# Side-chain swaps in a minibinder against a glutamine amidotransferase

The target is a type 1 glutamine amidotransferase from Hydrogenophaga, possibly one domain of the full protein. Its site consists of a β-strand and the surrounding helices and loops.

Target sequence: AVLGGAWSANDDRPTLRQAEALILEADALGIPVIGHCLGGQLMARAFGGRVERLPKPEVGWWPITRTDSLAAREWLGEAEQATVYQWHQDNFVELPPGAELLASSSTCAHQAFALRQHLAMQFHIEITPAKIELWMEEPGHAYPVNVLLHRDSVQDPASMHAATQRHQSGSQAMADRIYRVWRSRWPG

Starting 64-residue minibinder: MEEEKFERLRPLIGGRRLGLMLVEDEDDADEYIERIAERLGVDPDDVEMIPVDEVSFILIRSKS

A model of the two together, with the target as the first chain:
Amino acid sequence: AVLGGAWSANDDRPTLRQAEALILEADALGIPVIGHCLGGQLMARAFGGRVERLPKPEVGWWPITRTDSLAAREWLGEAEQATVYQWHQDNFVELPPGAELLASSSTCAHQAFALRQHLAMQFHIEITPAKIELWMEEPGHAYPVNVLLHRDSVQDPASMHAATQRHQSGSQAMADRIYRVWRSRWPG
Amino acid sequence: MEEEKFERLRPLIGGRRLGLMLVEDEDDADEYIERIAERLGVDPDDVEMIPVDEVSFILIRSKS
Repeated sequence: AVLGGAWSANDDRPTLRQAEALILEADALGIPVIGHCLGGQLMARAFGGRVERLPKPEVGWWPITRTDSLAAREWLGEAEQATVYQWHQDNFVELPPGAELLASSSTCAHQAFALRQHLAMQFHIEITPAKIELWMEEPGHAYPVNVLLHRDSVQDPASMHAATQRHQSGSQAMADRIYRVWRSRWPG
Repeated sequence: MEEEKFERLRPLIGGRRLGLMLVEDEDDADEYIERIAERLGVDPDDVEMIPVDEVSFILIRSKS
């Protein structure tokens, strides 16, 4: 997988611009859109927000803090904090007009937003332990260097393995909730 | 070639389409479709995954 940090929503690629057009078409038709990481960033761009590279990457299992809004409680649940999987450095630094911020982390102020029936997330609720191993082992990644350079936002492999054991069940429960809310928005 | 994939997507957005999910690419589409269908409580036959470059579009349809 080309995983957070390898590709940018801002790259000059026709397929990324075509993805944005499709998102707008889905919105015009009332089709709820949910996006993860790069997909969320494309949603932000499509709806008039802005994506930029953050000063440091965010990689591994890190807490997010839910905002106090009704939308945030509906999508993310009642718990004020949750630990989610991150693999990114780009972020939707400016939310689209009308979007509501749902969560933040210490490294990344905009972790999720809701707009109409749509949800965009910077974090990876779809992640599996097998995928985490693949991502850590992918040659050519900046991860090994970033582990050394950004200890406060990039988990080393041993910490990530331990955190995966601790947090994967909670992450799955969060994904089940989020996807249930998303399904509740489907027309008909 | 990539334009052809997007052309395939445009008719899928209209009609009786329920939701669109964007995920990063996955090599084993059948395994992913089964997993996501189970999580969503839908028939896997109602789920279509169209990988395009770095992003995969997962379209959820209604049969009725």

Every structure and binding outcome here is computed; none is measured. Each mutant is built on, and compared with, the best design so far, called the template.

## 1. Ile13Met/Glu24Trp/Arg39Tyr

According to the prediction, this mutant binds far worse than the template, the starting design. Binder Tyr39 stays against target Tyr179 but lacks arginine's salt bridge to Asp176 and hydrogen bond to the Gln172 backbone. Binder position 13 moves from target Leu22 and Glu25 to Leu29, while position 24 trades target Cys37 for Trp135. The lost charge pair may matter, but no swap is isolated.

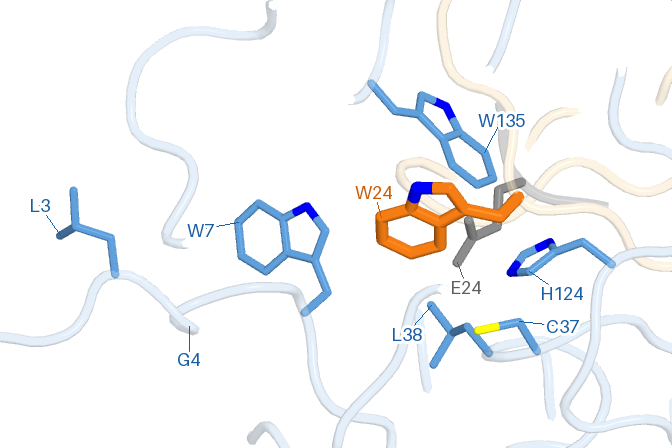
Glu24Trp near target Cys37, Leu38 and Trp135, with the old side chain gray, the new one orange and target residues blue. Only one of the repeated predictions is pictured each time, with dashes for its possible hydrogen bonds; the text follows the consensus of the predictions, so the two can differ.

## 2. Leu18Asp

Predicted affinity (Leu18Asp): an improvement over the template. On the binder's first strand, leucine lies against target Trp186 and Pro187. Aspartate keeps the Trp186 contact and accepts a hydrogen bond from the target's Gly188 backbone, so a polar group plausibly suits this chain end. The swap is carried forward.

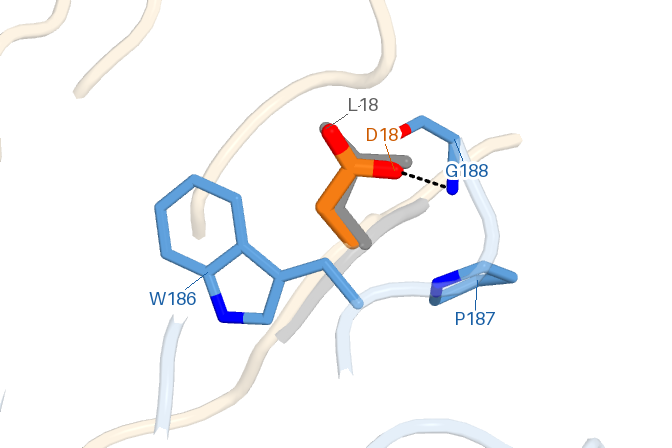
Leu18Asp beside target Trp186, Pro187 and Gly188.

## 3. Arg35Ser/Phe57Leu

This mutant is predicted to bind much like the template, which stays. Phe57, on the binder's third strand, covers target Ala19 and Leu22, whereas the smaller leucine only grazes the latter. In the second helix, binder position 35 loses a marginal contact with target Thr128. Both losses appear tolerable.

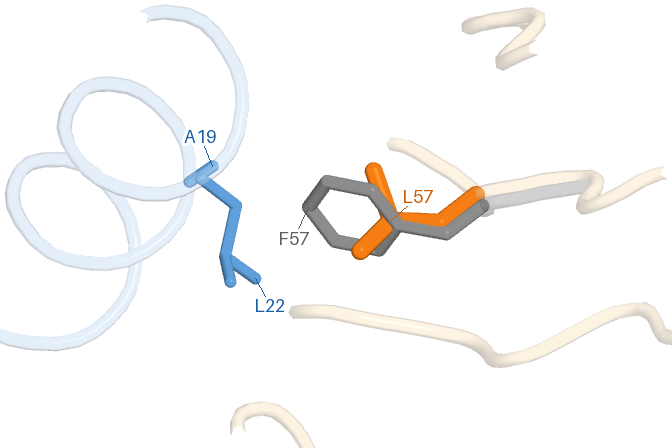
Phe57Leu beside target Ala19 and Leu22.

## 4. Arg17Met/Glu24Lys/Asp25Tyr

According to the prediction, this mutant binds about as well as the template, and it is set aside. Binder loop position 17 rests on target Ile31 with either side chain. Binder Lys24 meets target Trp135, replacing glutamate's His124 contact and hydrogen bond to the Leu38 backbone. Binder position 25 loses a faint contact with target Lys131.

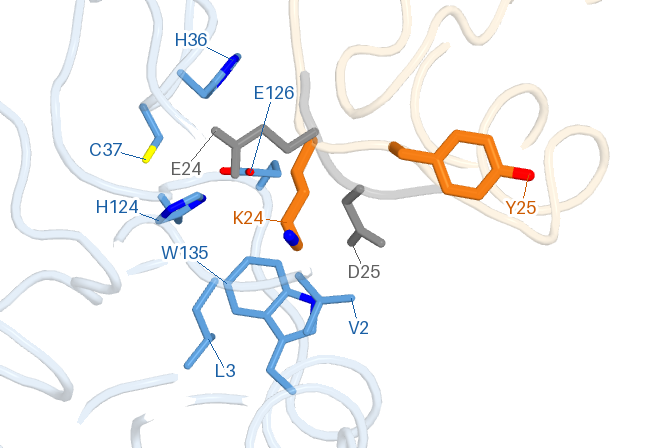
Glu24Lys/Asp25Tyr near target His124, Glu126 and Trp135.

## 5. Glu54Thr

Predicted affinity (Glu54Thr): no real departure from the template, which stays. In this binder loop, threonine still leans on target Trp7 but gives up the hydrogen bond to it and the contact with target Val2. Neither seems essential.

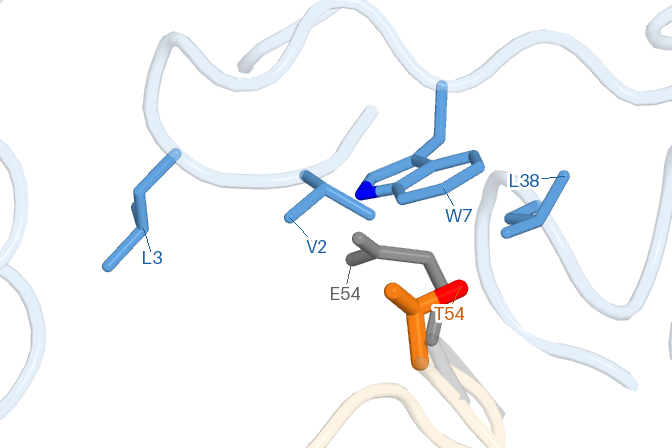
Glu54Thr near target Val2 and Trp7.

## 6. Phe6Ile/Gly14Arg/Val55Ile

This mutant is a stronger predicted binder than the template. In the binder's first helix, Ile6 keeps phenylalanine's contacts with target Gln18, Ala19 and Leu22 and adds Thr15. Binder Arg14 forms a salt bridge with target Glu25, where glycine had no lasting partner. On the third strand, binder Ile55 reaches target Leu42 as well as Leu38. Fuller packing and charge pairing could each contribute, and all three swaps are carried forward.

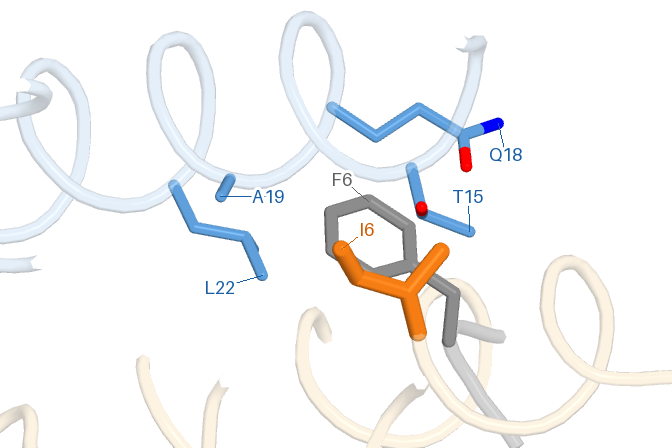
Phe6Ile among target Thr15, Gln18, Ala19 and Leu22.

## 7. Arg10Met/Arg14Trp/Val52Ile

According to the prediction, this mutant binds far worse than the template. Both first-helix salt bridges to target Glu25 disappear: binder Met10 only brushes target Leu22, and binder Trp14 hardly reaches the glutamate. Binder position 52 keeps its contact with target Thr15. Removing the acid's positive partners is a likely cause, though the swaps are not separated.

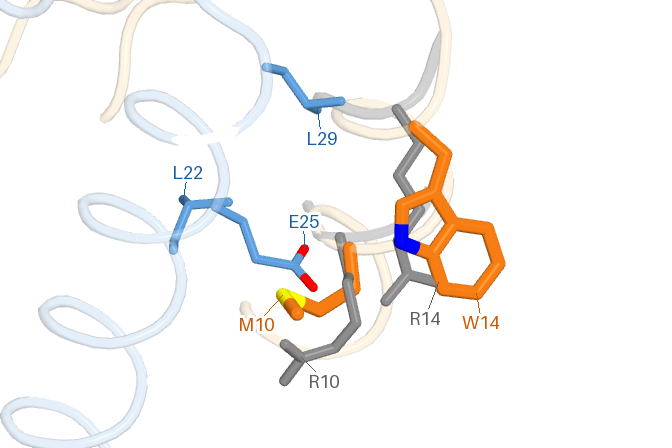
Arg10Met/Arg14Trp near target Leu22, Glu25 and Leu29.

## 8. Glu2Lys/Leu20Gln/Glu54Gln

Predicted affinity: a steep decline from the template, with no reliable placement of the binder. In the template, binder Leu20 pairs its backbone with target Pro32 and Ile34 and sits against Val33. Binder Glu2 only skims target Thr15, and binder Glu54 hydrogen-bonds to target Trp7. A polar side chain at the nonpolar strand junction is a reasonable suspect, but the new contacts are unknown.

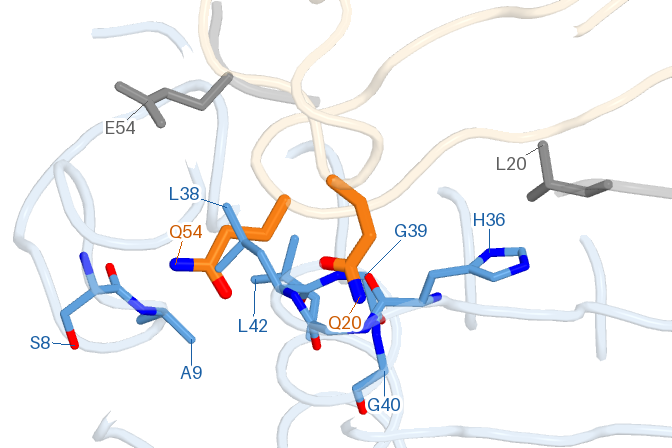
Leu20Gln/Glu54Gln laid onto the template's pose, with target His36, Cys37, Leu38 and Leu42.

## 9. Leu22Val

The Leu22Val mutant is a weaker predicted binder than the template. Valine preserves the first strand's backbone hydrogen bonds to target Ile34 and His36 and still touches Gly39, but no longer reaches target Ile23. Side-chain reach appears to matter even when strand pairing holds.

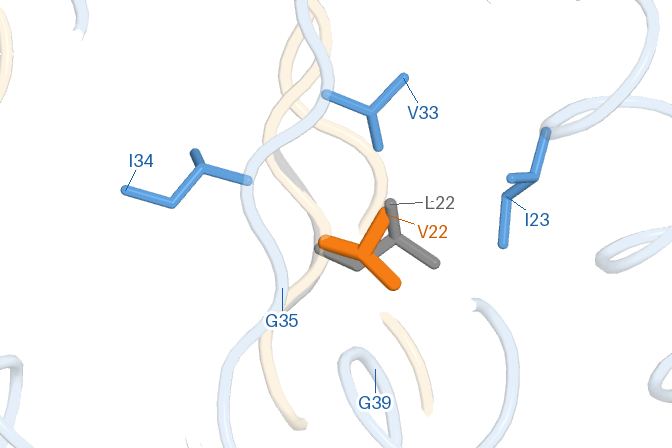
Leu22Val near target Ile23, Ile34 and Gly39.

## 10. Glu24Pro/Ile36Met

According to the prediction, this mutant binds much as the template does, and it is not kept. Binder Pro24 lies against target Glu126 and Trp135, giving up Cys37, Leu38 and the hydrogen bond to the Leu38 backbone. In the second helix, binder Met36 meets target Tyr179 as isoleucine does.

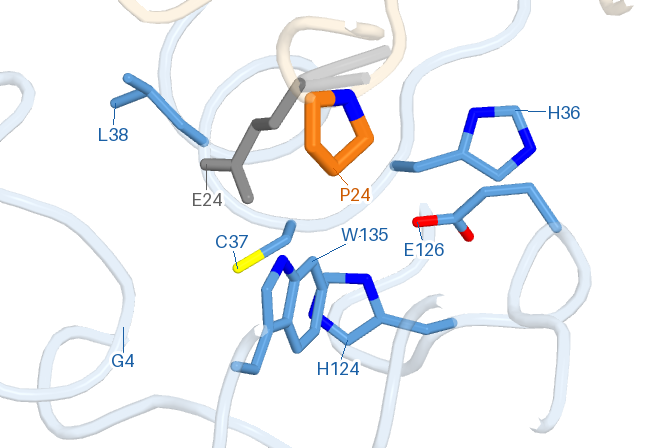
Glu24Pro near target Cys37, Leu38, Glu126 and Trp135.

## 11. Ile13Phe/Ile36Val/Asp53Leu

Predicted affinity: a large decline from the template. Binder Phe13 spreads beyond target Leu22 and Ala26 to Glu25, Leu29 and Ile31, while neighbouring binder Arg14 loses its salt bridge. The shorter binder Val36 loses target Tyr179. Binder Leu53 exchanges a target Trp7 contact and a Thr15 hydrogen bond for packing against Thr15 and Leu16. Any of these losses could outweigh the ring's wider coverage.

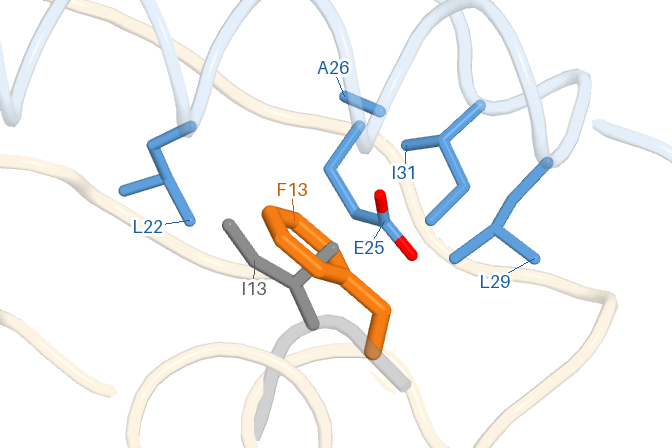
Ile13Phe among target Leu22, Glu25, Ala26, Leu29 and Ile31.

## 12. Glu54Gln

The Glu54Gln mutant is essentially no different from the template in predicted binding, so glutamate stays. The amide remains against target Trp7 but hydrogen-bonds to the target's Val2 backbone instead. This tolerance points to Leu20Gln or Glu2Lys as the trouble in mutant 8.

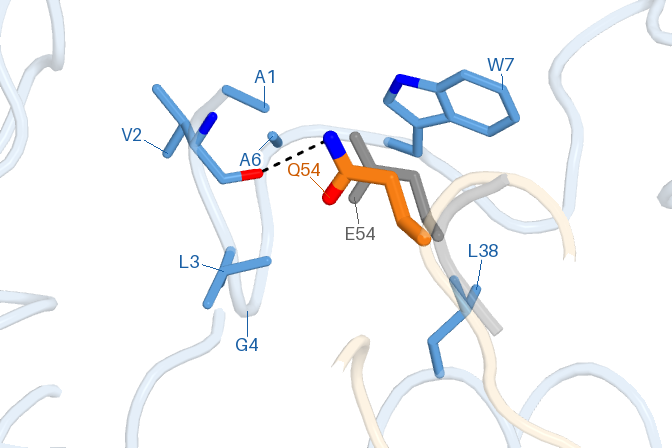
Glu54Gln near target Val2 and Trp7.

## 13. Gly19Asn/Leu20Ile/Leu22Trp

According to the prediction, this first-strand mutant binds far worse than the template. Binder Asn19 presses on target Trp182 and Trp186, which glycine only grazes, and binder Ile20 loses the backbone bonds to target Pro32 and Ile34. Binder Trp22 stays paired but trades target Ile23 for Ala19 and Leu42. Added bulk and branching may together pry part of the strand loose.

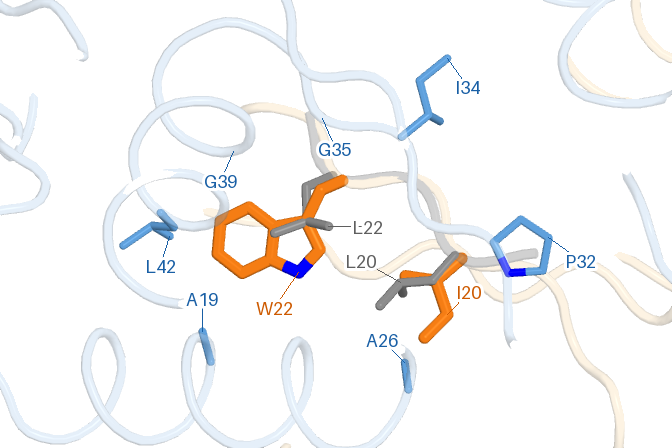
Leu20Ile/Leu22Trp near target Ala19, Pro32, Ile34 and Leu42.

## 14. Val23Met

Predicted affinity (Val23Met): no clear departure from the template, which stays. Methionine keeps this strand position's contact with target His36 and extends to Glu126, with no apparent benefit from the extra reach.

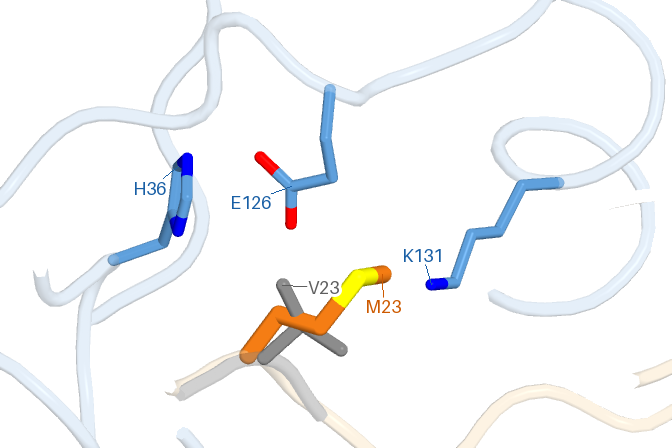
Val23Met near target His36, Glu126 and Lys131.

## 15. Glu2Leu/Arg35Val

This mutant is a weaker predicted binder than the template. Binder Leu2 settles against target Thr15, which glutamate only skims. Binder Val35 loses slight contacts with target Glu126 and Thr128, and adjacent Ile36 comes off target Tyr179. Valine's low helix propensity might disturb the second helix, but neither swap is tested alone.

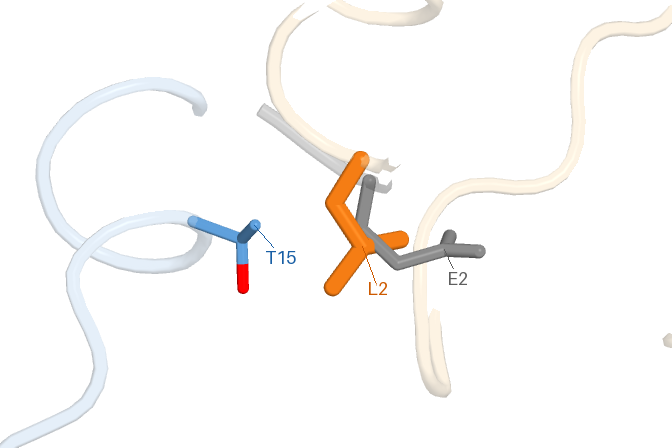
Glu2Leu beside target Thr15.

## 16. Arg17Pro/Glu24Pro

According to the prediction, this mutant binds better than the template, and both swaps are carried forward. Binder Pro17 keeps the loop's contact with target Ile31, while binder Pro24 again trades target Cys37 and Leu38 for Glu126 and Trp135. Binder Ile60 also gains target Trp182. The same trade at position 24 brings no gain in mutant 10, so it is an incomplete explanation. Prolines may stiffen the two ends of the pairing strand.

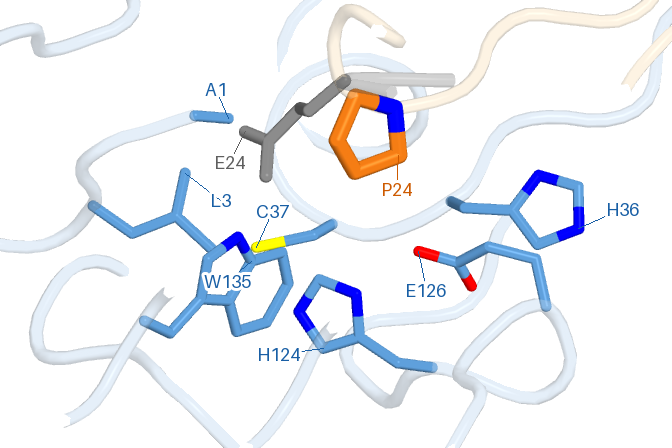
Glu24Pro near target Cys37, Glu126 and Trp135.

## 17. Arg16His/Leu20His

Predicted affinity: a steep decline from the template, and the binder cannot be placed with confidence. In the template, binder loop residue Arg16 only brushes target Leu29 and Ile31, whereas binder Leu20 pairs with the target strand and touches its Val33. As in mutant 8, a polar residue at position 20 is the likely but unisolated cause.

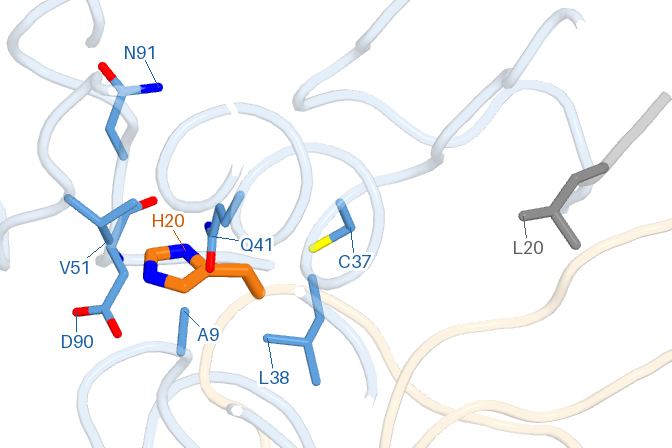
Leu20His laid onto the template's pose, with target Cys37, Leu38 and Gln41.

## The resulting design

The best design is mutant 16, which carries Phe6Ile/Gly14Arg/Arg17Pro/Leu18Asp/Glu24Pro/Val55Ile. It is predicted to bind far better than the start, through a confidently modelled interface.

Final sequence: MEEEKIERLRPLIRGRPDGLMLVPDEDDADEYIERIAERLGVDPDDVEMIPVDEISFILIRSKS

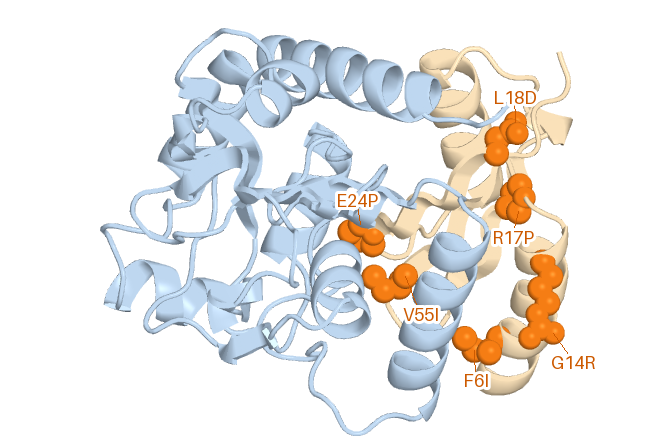
The final complex, target pale blue and binder pale orange, with side chains that differ from the start as orange spheres.

## What this target wants

The predictions favor a binder strand paired with target Pro32, Ile34 and His36, with leucines at binder positions 20 and 22. Along the first helix, they favor aliphatic residues at 6, 9 and 13 against target Leu22, and arginines at 10 and 14 facing target Glu25. Binder Met21, Ile36 and Leu40 cover the target's aromatic patch of Tyr179, Trp182 and Trp186, while binder Arg39 pairs with target Asp176.

Aspartate at binder position 18 is the only gain isolated by a single swap, although its hydrogen bond to target Gly188 is absent from the final model. Prolines at 17 and 24 and isoleucine at 55 are favored within combinations. Binder positions 23 and 54 tolerate the single swaps tried.

The predictions disfavor shortening binder Leu22. On the less certain evidence of combined swaps, they also disfavor polar residues at 20, crowding at positions 19 to 22, and losing the salt bridges to target Glu25 and Asp176.